The starting design was an antibody Fv modelled against acyl-ACP--UDP-N-acetylglucosamine O-acyltransferase from Bacillota, possibly just one domain of it. It lay across the target's strands and an adjoining loop.

Target: MKEYEVVHEIFNQCSGNQMRDVFIEETEIADLEAYVTSRHQDKDFTFEREDLADGTVIYHVNTSGILQRYTFTEL

Starting design: VH: QVQLVQSGAEVKKPGASVKVSCKGSGYTYTNYFNHWVRQAPGQRLEWIGEILIKRGYPKYNQKFKGRVTLTVDISASTAYMELSSLRSEDTAVYYCARYVDSIDEEIWGQGTLVTVSS VL: DVVMTQSPLSLPVTPGEPASISCRSSQSAEIGGVDTFLNWYLQKPGQSPQLLIYGVSNRYSGVPDRFSGSGSGTDFTLKISRVEAEDVGVYYCMQSAFYHNTFGQGTKVEIK

Backbone model:
């Protein structure tokens, strides 16, 4: 288990796609994908992982047409 | 009127720092992002980063990580961008932009010219 | 980083004629890709950029209907059905689908 800062963004429909609901927590996580998938049990759940050079991991999520993003930064 | 007003032009020597301010007025200052973008002479627009104003939470273009600091003073409706260890290639017009959810608009500041020269 | 490539870089036009600007991204994604988060901006001479089109095809408030956006995947187009003198300036596409927002090189539209 490693400790992460998790930034969870939920995109709202608005001009310029700028508005997001943002949730931030720090928690221990063993499996990043399981952290994401356990929070989305809907039929229309899809996701895609992006890894940055500095070790930051991003999950792009679609839940029934609602776009979301999880950003994991190791603490 | 809803607007963003940036601080005035700066002339700096290499190795110095610059801090640009971006003050908003005419709206409630909550729950939205302030972006910073620059434009060197004759070049494309380049995104520097964004800050979640409510939490003071920044996200940086990794090109600038370690040299740029984004901050906010919510009570003054003002966002700040500080760029350190200036180089001649940092000469540019620096813009701030915000999405203002109460009017569903993206607004831009007037730009701040930063000139870095010996 | 996702590279945005515009064509042409210079576009002289006659008022009243159509204009078309191409933007191509170096990559996209199936979820929240460039075909969701593609904007067009106009920077008129001596001014700050202004948003014209967001989400590929949505006209921003107050933007005339002679401006239209289209595209999908990695290929996007801004069209001006009849160019007016006030439309001169530099047009940029911008993607915010990936971690770093990136702009195209710009297309300078001018009256010939």
């Amino acid at each position: 288990m490693k400790e992460y800062e998790v930034v969870h963004e939920i995109f709202n429909q608005c001009s310029g796609n700028q508005m997001r609901d943002v949730f931030i927590e720090e928690t221990e996580i063993a499996d990043l994908e399981a952290y994401v998938t356990s929070r989305h049990q809907d039929k229309d759940f899809t996701f895609e992982r992006e890894d940055l050079a500095d070790g930051t991991v991003i999950y792009h999520v679609n839940t029934s047409g609602i776009l979301q993003r999880y950003t994991f930064t190791e603490l | 009127q809803v607007q963003l007003v940036q601080s005035g032009a700066e002339v700096k020597k290499p190795g110095a720092s610059v801090k640009v301010s971006c003050k908003g007025s005419g709206y409630t200052y909550t729950n939205y992002f302030n972006h910073w973008v620059r434009q060197a002479p004759g070049q494309r627009l380049e995104w520097i980063g964004e800050i979640l104003i409510k939490r003071g939470y920044p996200k940086y273009n990794q090109k600038f990580k370690g040299r740029v600091t984004l901050t906010v003073d919510i009570s003054a409706s003002t966002a700040y961008m500080e760029l350190s260890s200036l180089r001649s290639e940092d000469t540019a017009v620096y813009y701030c932009a915000r999405y203002v959810d109460s009017i569903d608009e993206e607004i831009w500041g007037q730009g701040t010219l930063v000139t870095v020269s010996s | 980083d996702v590279v945005m490539t515009q064509s042409p870089l210079s576009l002289p036009v006659t008022p009243g004629e159509p204009a078309s600007i191409s933007c191509r991204s170096s990559q996209s994604a199936e979820i929240g890709g460039v075909d969701t988060f593609l904007n067009w901006y106009l920077q008129k001479p001596g001014q700050s950029p202004q948003l014209l089109i967001y989400g590929v095809s949505n006209r921003y408030s107050g933007v005339p209907d002679r401006f239209s956006g289209s595209g999908s995947g990695t290929d996007f187009t801004l069209k001006i059905s009849r160019v007016e003198a006030e439309d001169v300036g530099v047009y940029y596409c911008m993607q915010s689908a990936f971690y770093h927002n990136t702009f195209g090189q710009g297309t300078k539209v001018e009256i010939k």

Numbering is sequential along each chain; binder residues carry VH or VL, and all others are the target's. VH CDR2 covered Val7, Val22 and Ile24, and VH Glu50 formed a salt bridge with Arg20. VH CDR3 met the loop from Ser15 to Met19. VL CDR1 and CDR3 lay along the strand bearing Glu48 and Glu50. All structures and binding changes here were computed by a structure prediction model, and none was measured.

The first mutant, VH Glu106Gln, neutralised a CDR3 acid that only grazed Gln18. Predicted engagement of the target waned. The glutamine was just as peripheral, but VL Ile31 lost its backbone hydrogen bond to Glu48 and its contact with Val61, suggesting an indirect effect on how the Fv sat.

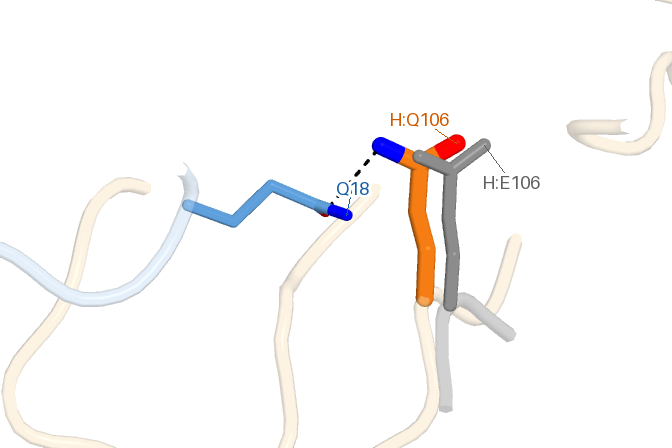
VH Glu106Gln beside Gln18, with the old side chain gray, the new one orange and the target blue. Dashes in these pictures mark polar contacts in a single prediction; the description keeps to bonds found in a majority of the models.

VH Leu52Phe enlarged a CDR2 side chain resting on Val22. Given this substitution, the model expected improved binding, and it was carried forward. The ring stayed on Val22, while VH Gln62 reached target Leu52 and VH Lys59 gained a salt bridge with Glu9, though it also neared the like-charged Arg20. The broader hydrophobic face may have seated the loop better.

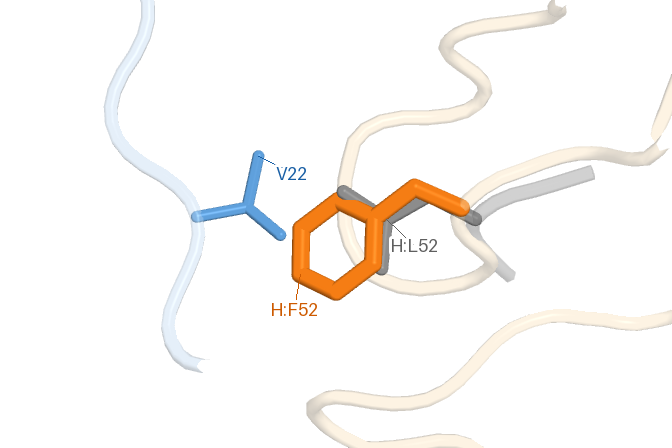
VH Leu52Phe with target Val22.

VH Ser102Ile changed a CDR3 residue with no consistent target contact. In its presence, predicted binding appeared essentially unaffected, and serine was retained. Isoleucine found no partner either, which probably explains the indifference, although the salt bridge from VH Lys59 to Glu9 disappeared.

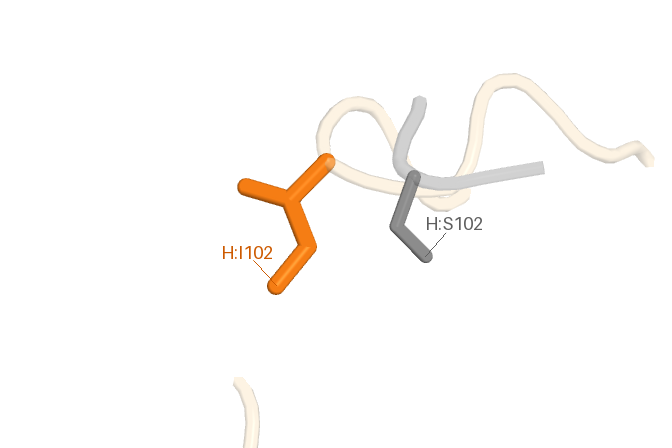
VH Ser102Ile, with no target residue near enough to draw.

VH Asp101Lys reversed the charge of a CDR3 residue lying against Met19. The mutant was annotated as binding far worse in the prediction and was dropped. The model could not place it reliably, so new contacts were unknown. A long, positive side chain may have disturbed the fit beside the target loop.

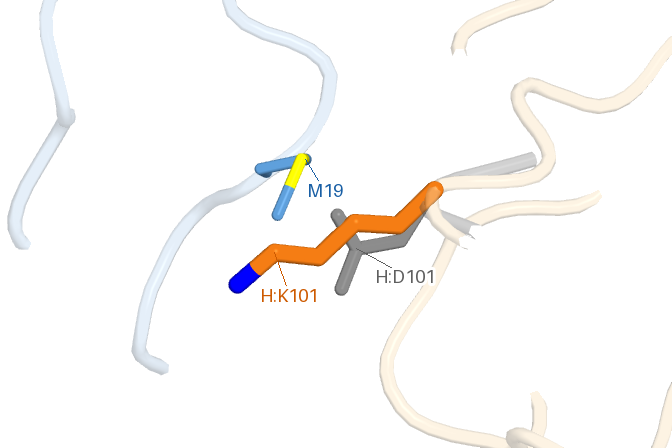
VH Asp101Lys with target Met19.

VL Phe98Arg replaced a CDR3 ring that leaned on Glu50. It left the modelled hold on the target looser than in the best design so far. Arginine formed a salt bridge with Glu48, but the Glu50 contact went, as did the backbone hydrogen bond from VL Glu30 to Glu48. The new charge pair apparently did not repay those losses.

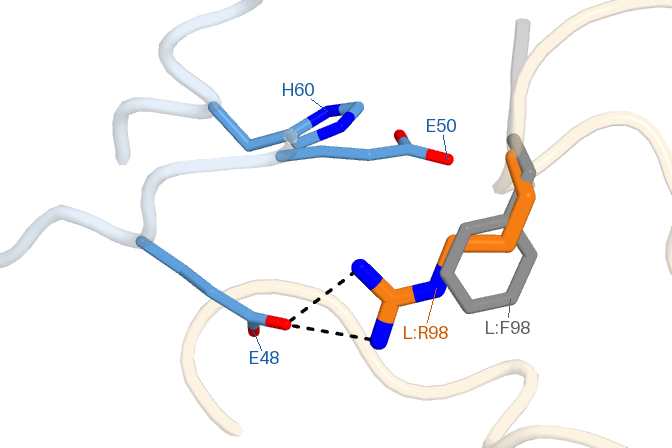
VL Phe98Arg with target Glu48, Glu50 and His60.

VL Tyr99Ala truncated a CDR3 residue that covered target Leu52 and Ile58 and made a backbone hydrogen bond to Glu50. The model suggested far lower affinity than before. No dependable binding arrangement emerged, plausibly because a methyl group could not cover that hydrophobic patch.

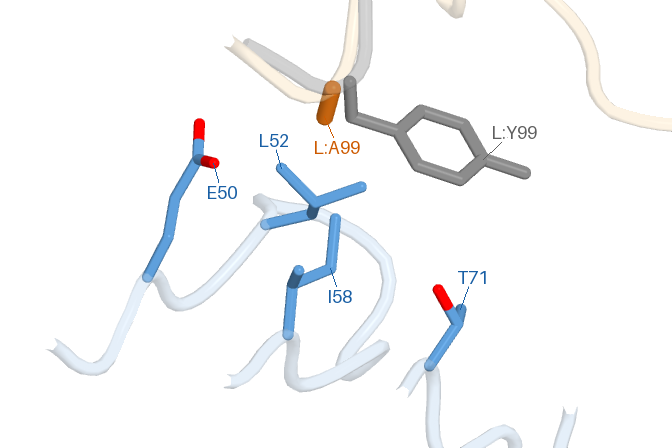
VL Tyr99Ala with target Glu50, Leu52, Ile58 and Thr71.

VH Asp104Leu replaced a CDR3 acid that, by this stage, only brushed Ser15. Computed engagement of the target weakened. Leucine made the same marginal contact, so the contacts did not explain the decline.

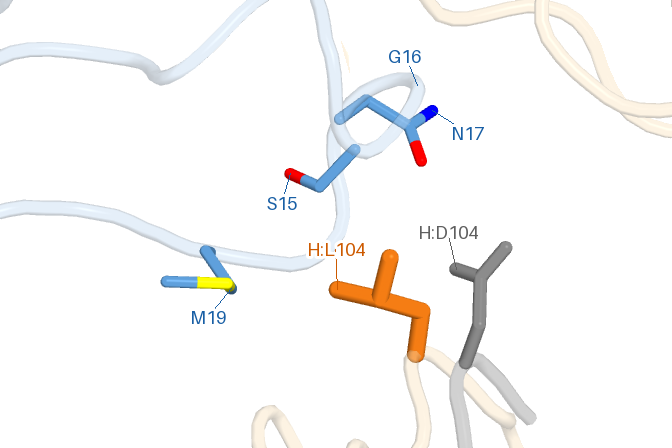
VH Asp104Leu with target Ser15, Gly16, Asn17 and Met19.

VH Tyr57Asn removed a CDR2 ring that lay over Glu5, Val7 and Ile24 and hydrogen-bonded to Glu5. Given this change, the model expected greatly diminished binding, and it settled on no reliable complex. Asparagine can donate hydrogen bonds, but probably lacked the reach and nonpolar surface to span these strands.

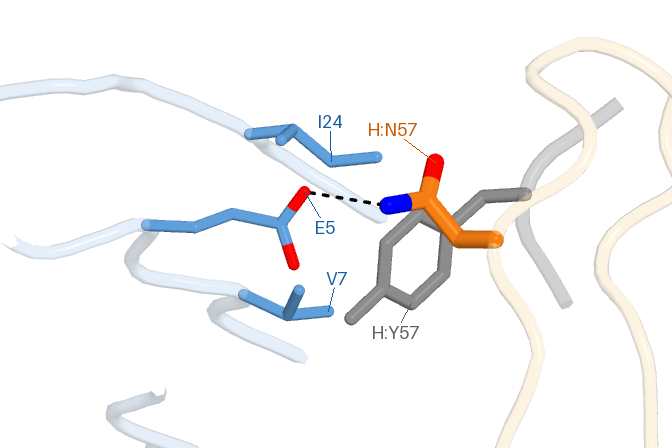
VH Tyr57Asn with target Glu5, Val7 and Ile24.

VL Tyr99Ile put a branched aliphatic residue in place of the tyrosine on target Leu52 and Ile58. Predicted binding appeared sharply diminished, again without a trustworthy placement. Taken with the alanine mutant, this implied that hydrophobicity alone was insufficient and that tyrosine's length, flat ring or hydroxyl mattered.

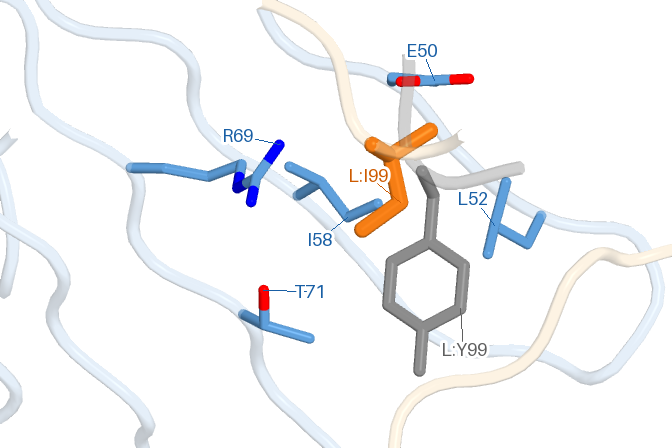
VL Tyr99Ile with target Glu50, Leu52, Ile58, Arg69 and Thr71.

VL Ala29Leu enlarged a CDR1 residue at the edge of Glu48. The computed annotation was worse binding. Leucine found no lasting partner, and its neighbours shifted: VL Gly32 gained a backbone hydrogen bond to Asn62, but VL Glu30 lost its own to Glu48 and VL Ile31 left Thr46. Nonpolar bulk seemed to displace the loop without engaging this polar surface.

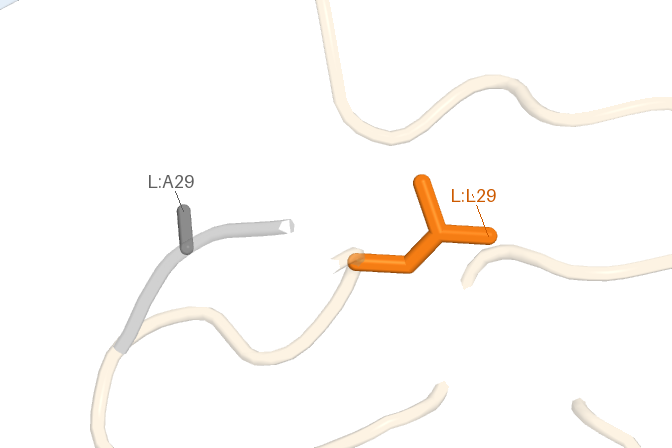
VL Ala29Leu, with the old binder laid onto the new pose and no target residue near enough to draw.

VL Ala29Lys put a long, positive side chain at the same position bordering Glu48. It left the predicted hold tighter and joined VH Leu52Phe in the best design so far. Lysine lay against Glu48 and His60 and hydrogen-bonded to His60, while VH Glu106 gained a hydrogen bond to Gln18. Since leucine had not helped, the benefit probably came from reach and a terminal amine near an acidic strand.

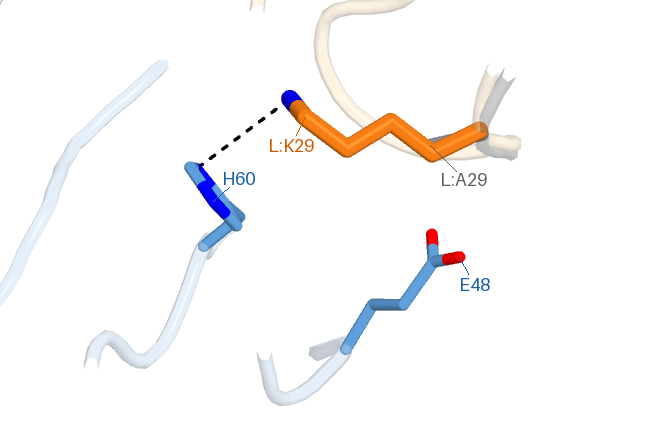
VL Ala29Lys with target Glu48 and His60.

VL Gly32Leu added a side chain where CDR1 just skimmed Leu67. The model suggested lower affinity than before. Leucine contacted His60 and Leu67, but VL Lys29 lost its hydrogen bond to His60, and VL Ile31 lost both its His60 contact and its backbone bond to Glu48. The added bulk likely crowded out better-placed neighbours.

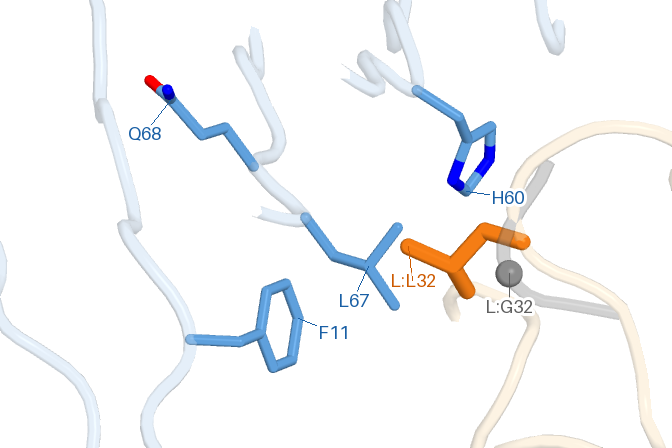
VL Gly32Leu with target Phe11, His60, Leu67 and Gln68.

VL Phe98Arg, removing the ring on Glu50, was then tested with VL Lys29 present. Predicted engagement fell steeply. Arginine paired with Glu48 and hydrogen-bonded to His60, while the bonds from VL Lys29 to His60 and from VH Tyr57 to Glu5 vanished. The two positive side chains appeared to compete for one site.

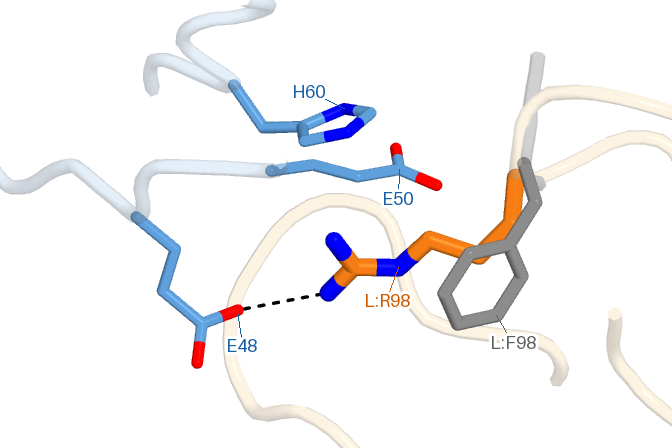
VL Phe98Arg beside target Glu48, Glu50 and His60.

VL Phe37Trp enlarged a CDR1 ring nestled among Phe11, Asn17 and Leu67. Given tryptophan, the model expected diminished binding. The indole kept Asn17 and Leu67 but lost Phe11, perhaps being too large to sit as phenylalanine had.

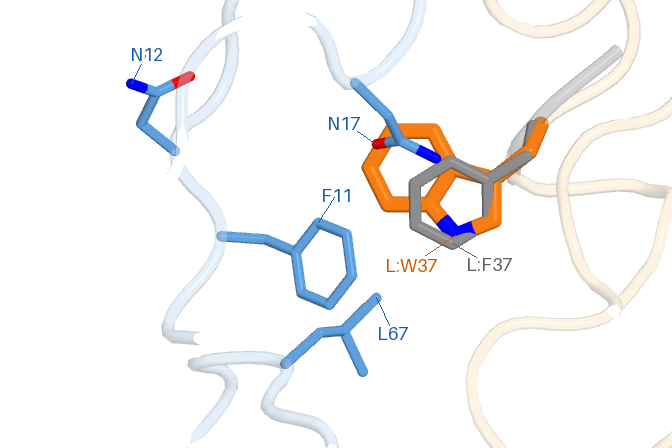
VL Phe37Trp with target Phe11, Asn12, Asn17 and Leu67.

VH Phe33Ile exchanged a CDR1 ring on Arg20 and Val22 for a smaller, branched side chain. In its presence, predicted binding appeared enhanced, and it was kept. Isoleucine contacted Met19, which VH Tyr32 ceased to touch. VH Arg55 gained a hydrogen bond to the Val22 backbone, and VL Ser96 and VL Ala97 gained backbone hydrogen bonds to Arg69. Removing bulk may have let both chains settle closer.

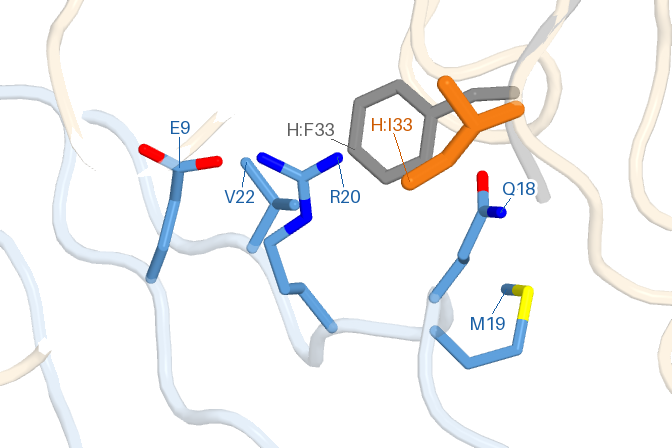
VH Phe33Ile with target Glu9, Gln18, Met19, Arg20 and Val22.

On this new background, VL Phe98Arg again replaced the ring against Glu50. The prediction marked it as binding far worse. Arginine once more took Glu48 and His60, while VL Lys29 lost His60 altogether and VL Glu30 lost its backbone bond to Glu48. Competition could explain the larger penalty with lysine present, while the decline in all three backgrounds suggested that the ring itself was useful.

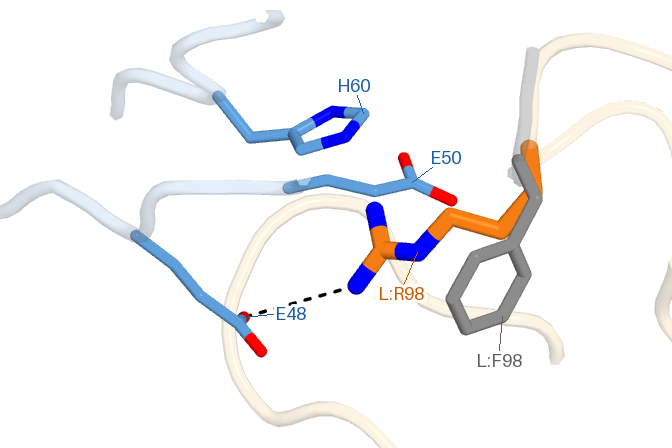
VL Phe98Arg near target Glu48, Glu50 and His60.

VL Gly32Leu was also repeated alongside VH Ile33, where the glycine still scarcely reached Leu67. It left the modelled hold much looser than in the best design so far. Leucine met Thr46 and His60 and made a backbone hydrogen bond to Asn62. However, His60 again lost its bond to VL Lys29 and its contact with VL Ile31, and VH Lys59 lost its salt bridge to Glu9. Crowding around His60 remained the likely cause.

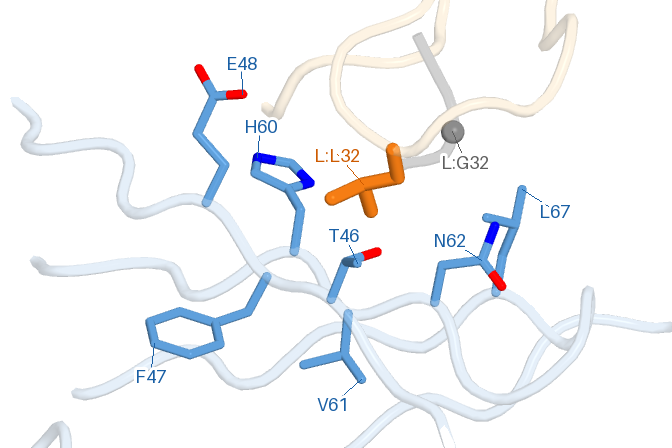
VL Gly32Leu, with the old binder laid onto the new pose, near target Thr46, Glu48, His60, Asn62 and Leu67.

The best design overall combined VH Leu52Phe, VL Ala29Lys and VH Phe33Ile. It was predicted to bind far better than the start, with moderate confidence in the modelled interface.

Final design: VH: QVQLVQSGAEVKKPGASVKVSCKGSGYTYTNYINHWVRQAPGQRLEWIGEIFIKRGYPKYNQKFKGRVTLTVDISASTAYMELSSLRSEDTAVYYCARYVDSIDEEIWGQGTLVTVSS VL: DVVMTQSPLSLPVTPGEPASISCRSSQSKEIGGVDTFLNWYLQKPGQSPQLLIYGVSNRYSGVPDRFSGSGSGTDFTLKISRVEAEDVGVYYCMQSAFYHNTFGQGTKVEIK

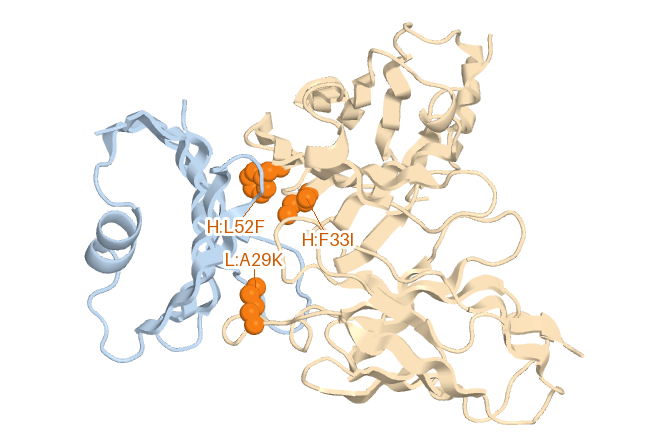
The whole final complex, with the target pale blue, the binder pale orange and the side chains that differ from the start as orange spheres.

For this target, the predictions favored aromatic side chains over the hydrophobic patches of the strands: VH Tyr57 on Val7 and Ile24, VL Tyr99 on target Leu52 and Ile58, VH Phe52 on Val22, and VL Phe37 on Phe11 and Leu67. They preferred the smaller VH Ile33 beside Met19 and retention of the acids VH Asp101, VH Asp104 and VH Glu106. Around Glu48 and His60, they favored a single long, positive side chain, VL Lys29, with VL Phe98 left on Glu50 and VL Gly32 leaving room for VL Ile31. The changes to avoid were shrinking either tyrosine, enlarging VL Gly32 or VL Phe37, placing arginine at VL position 98, and gaining any new contact at the expense of the VL CDR1 hydrogen bonds to Glu48 and His60.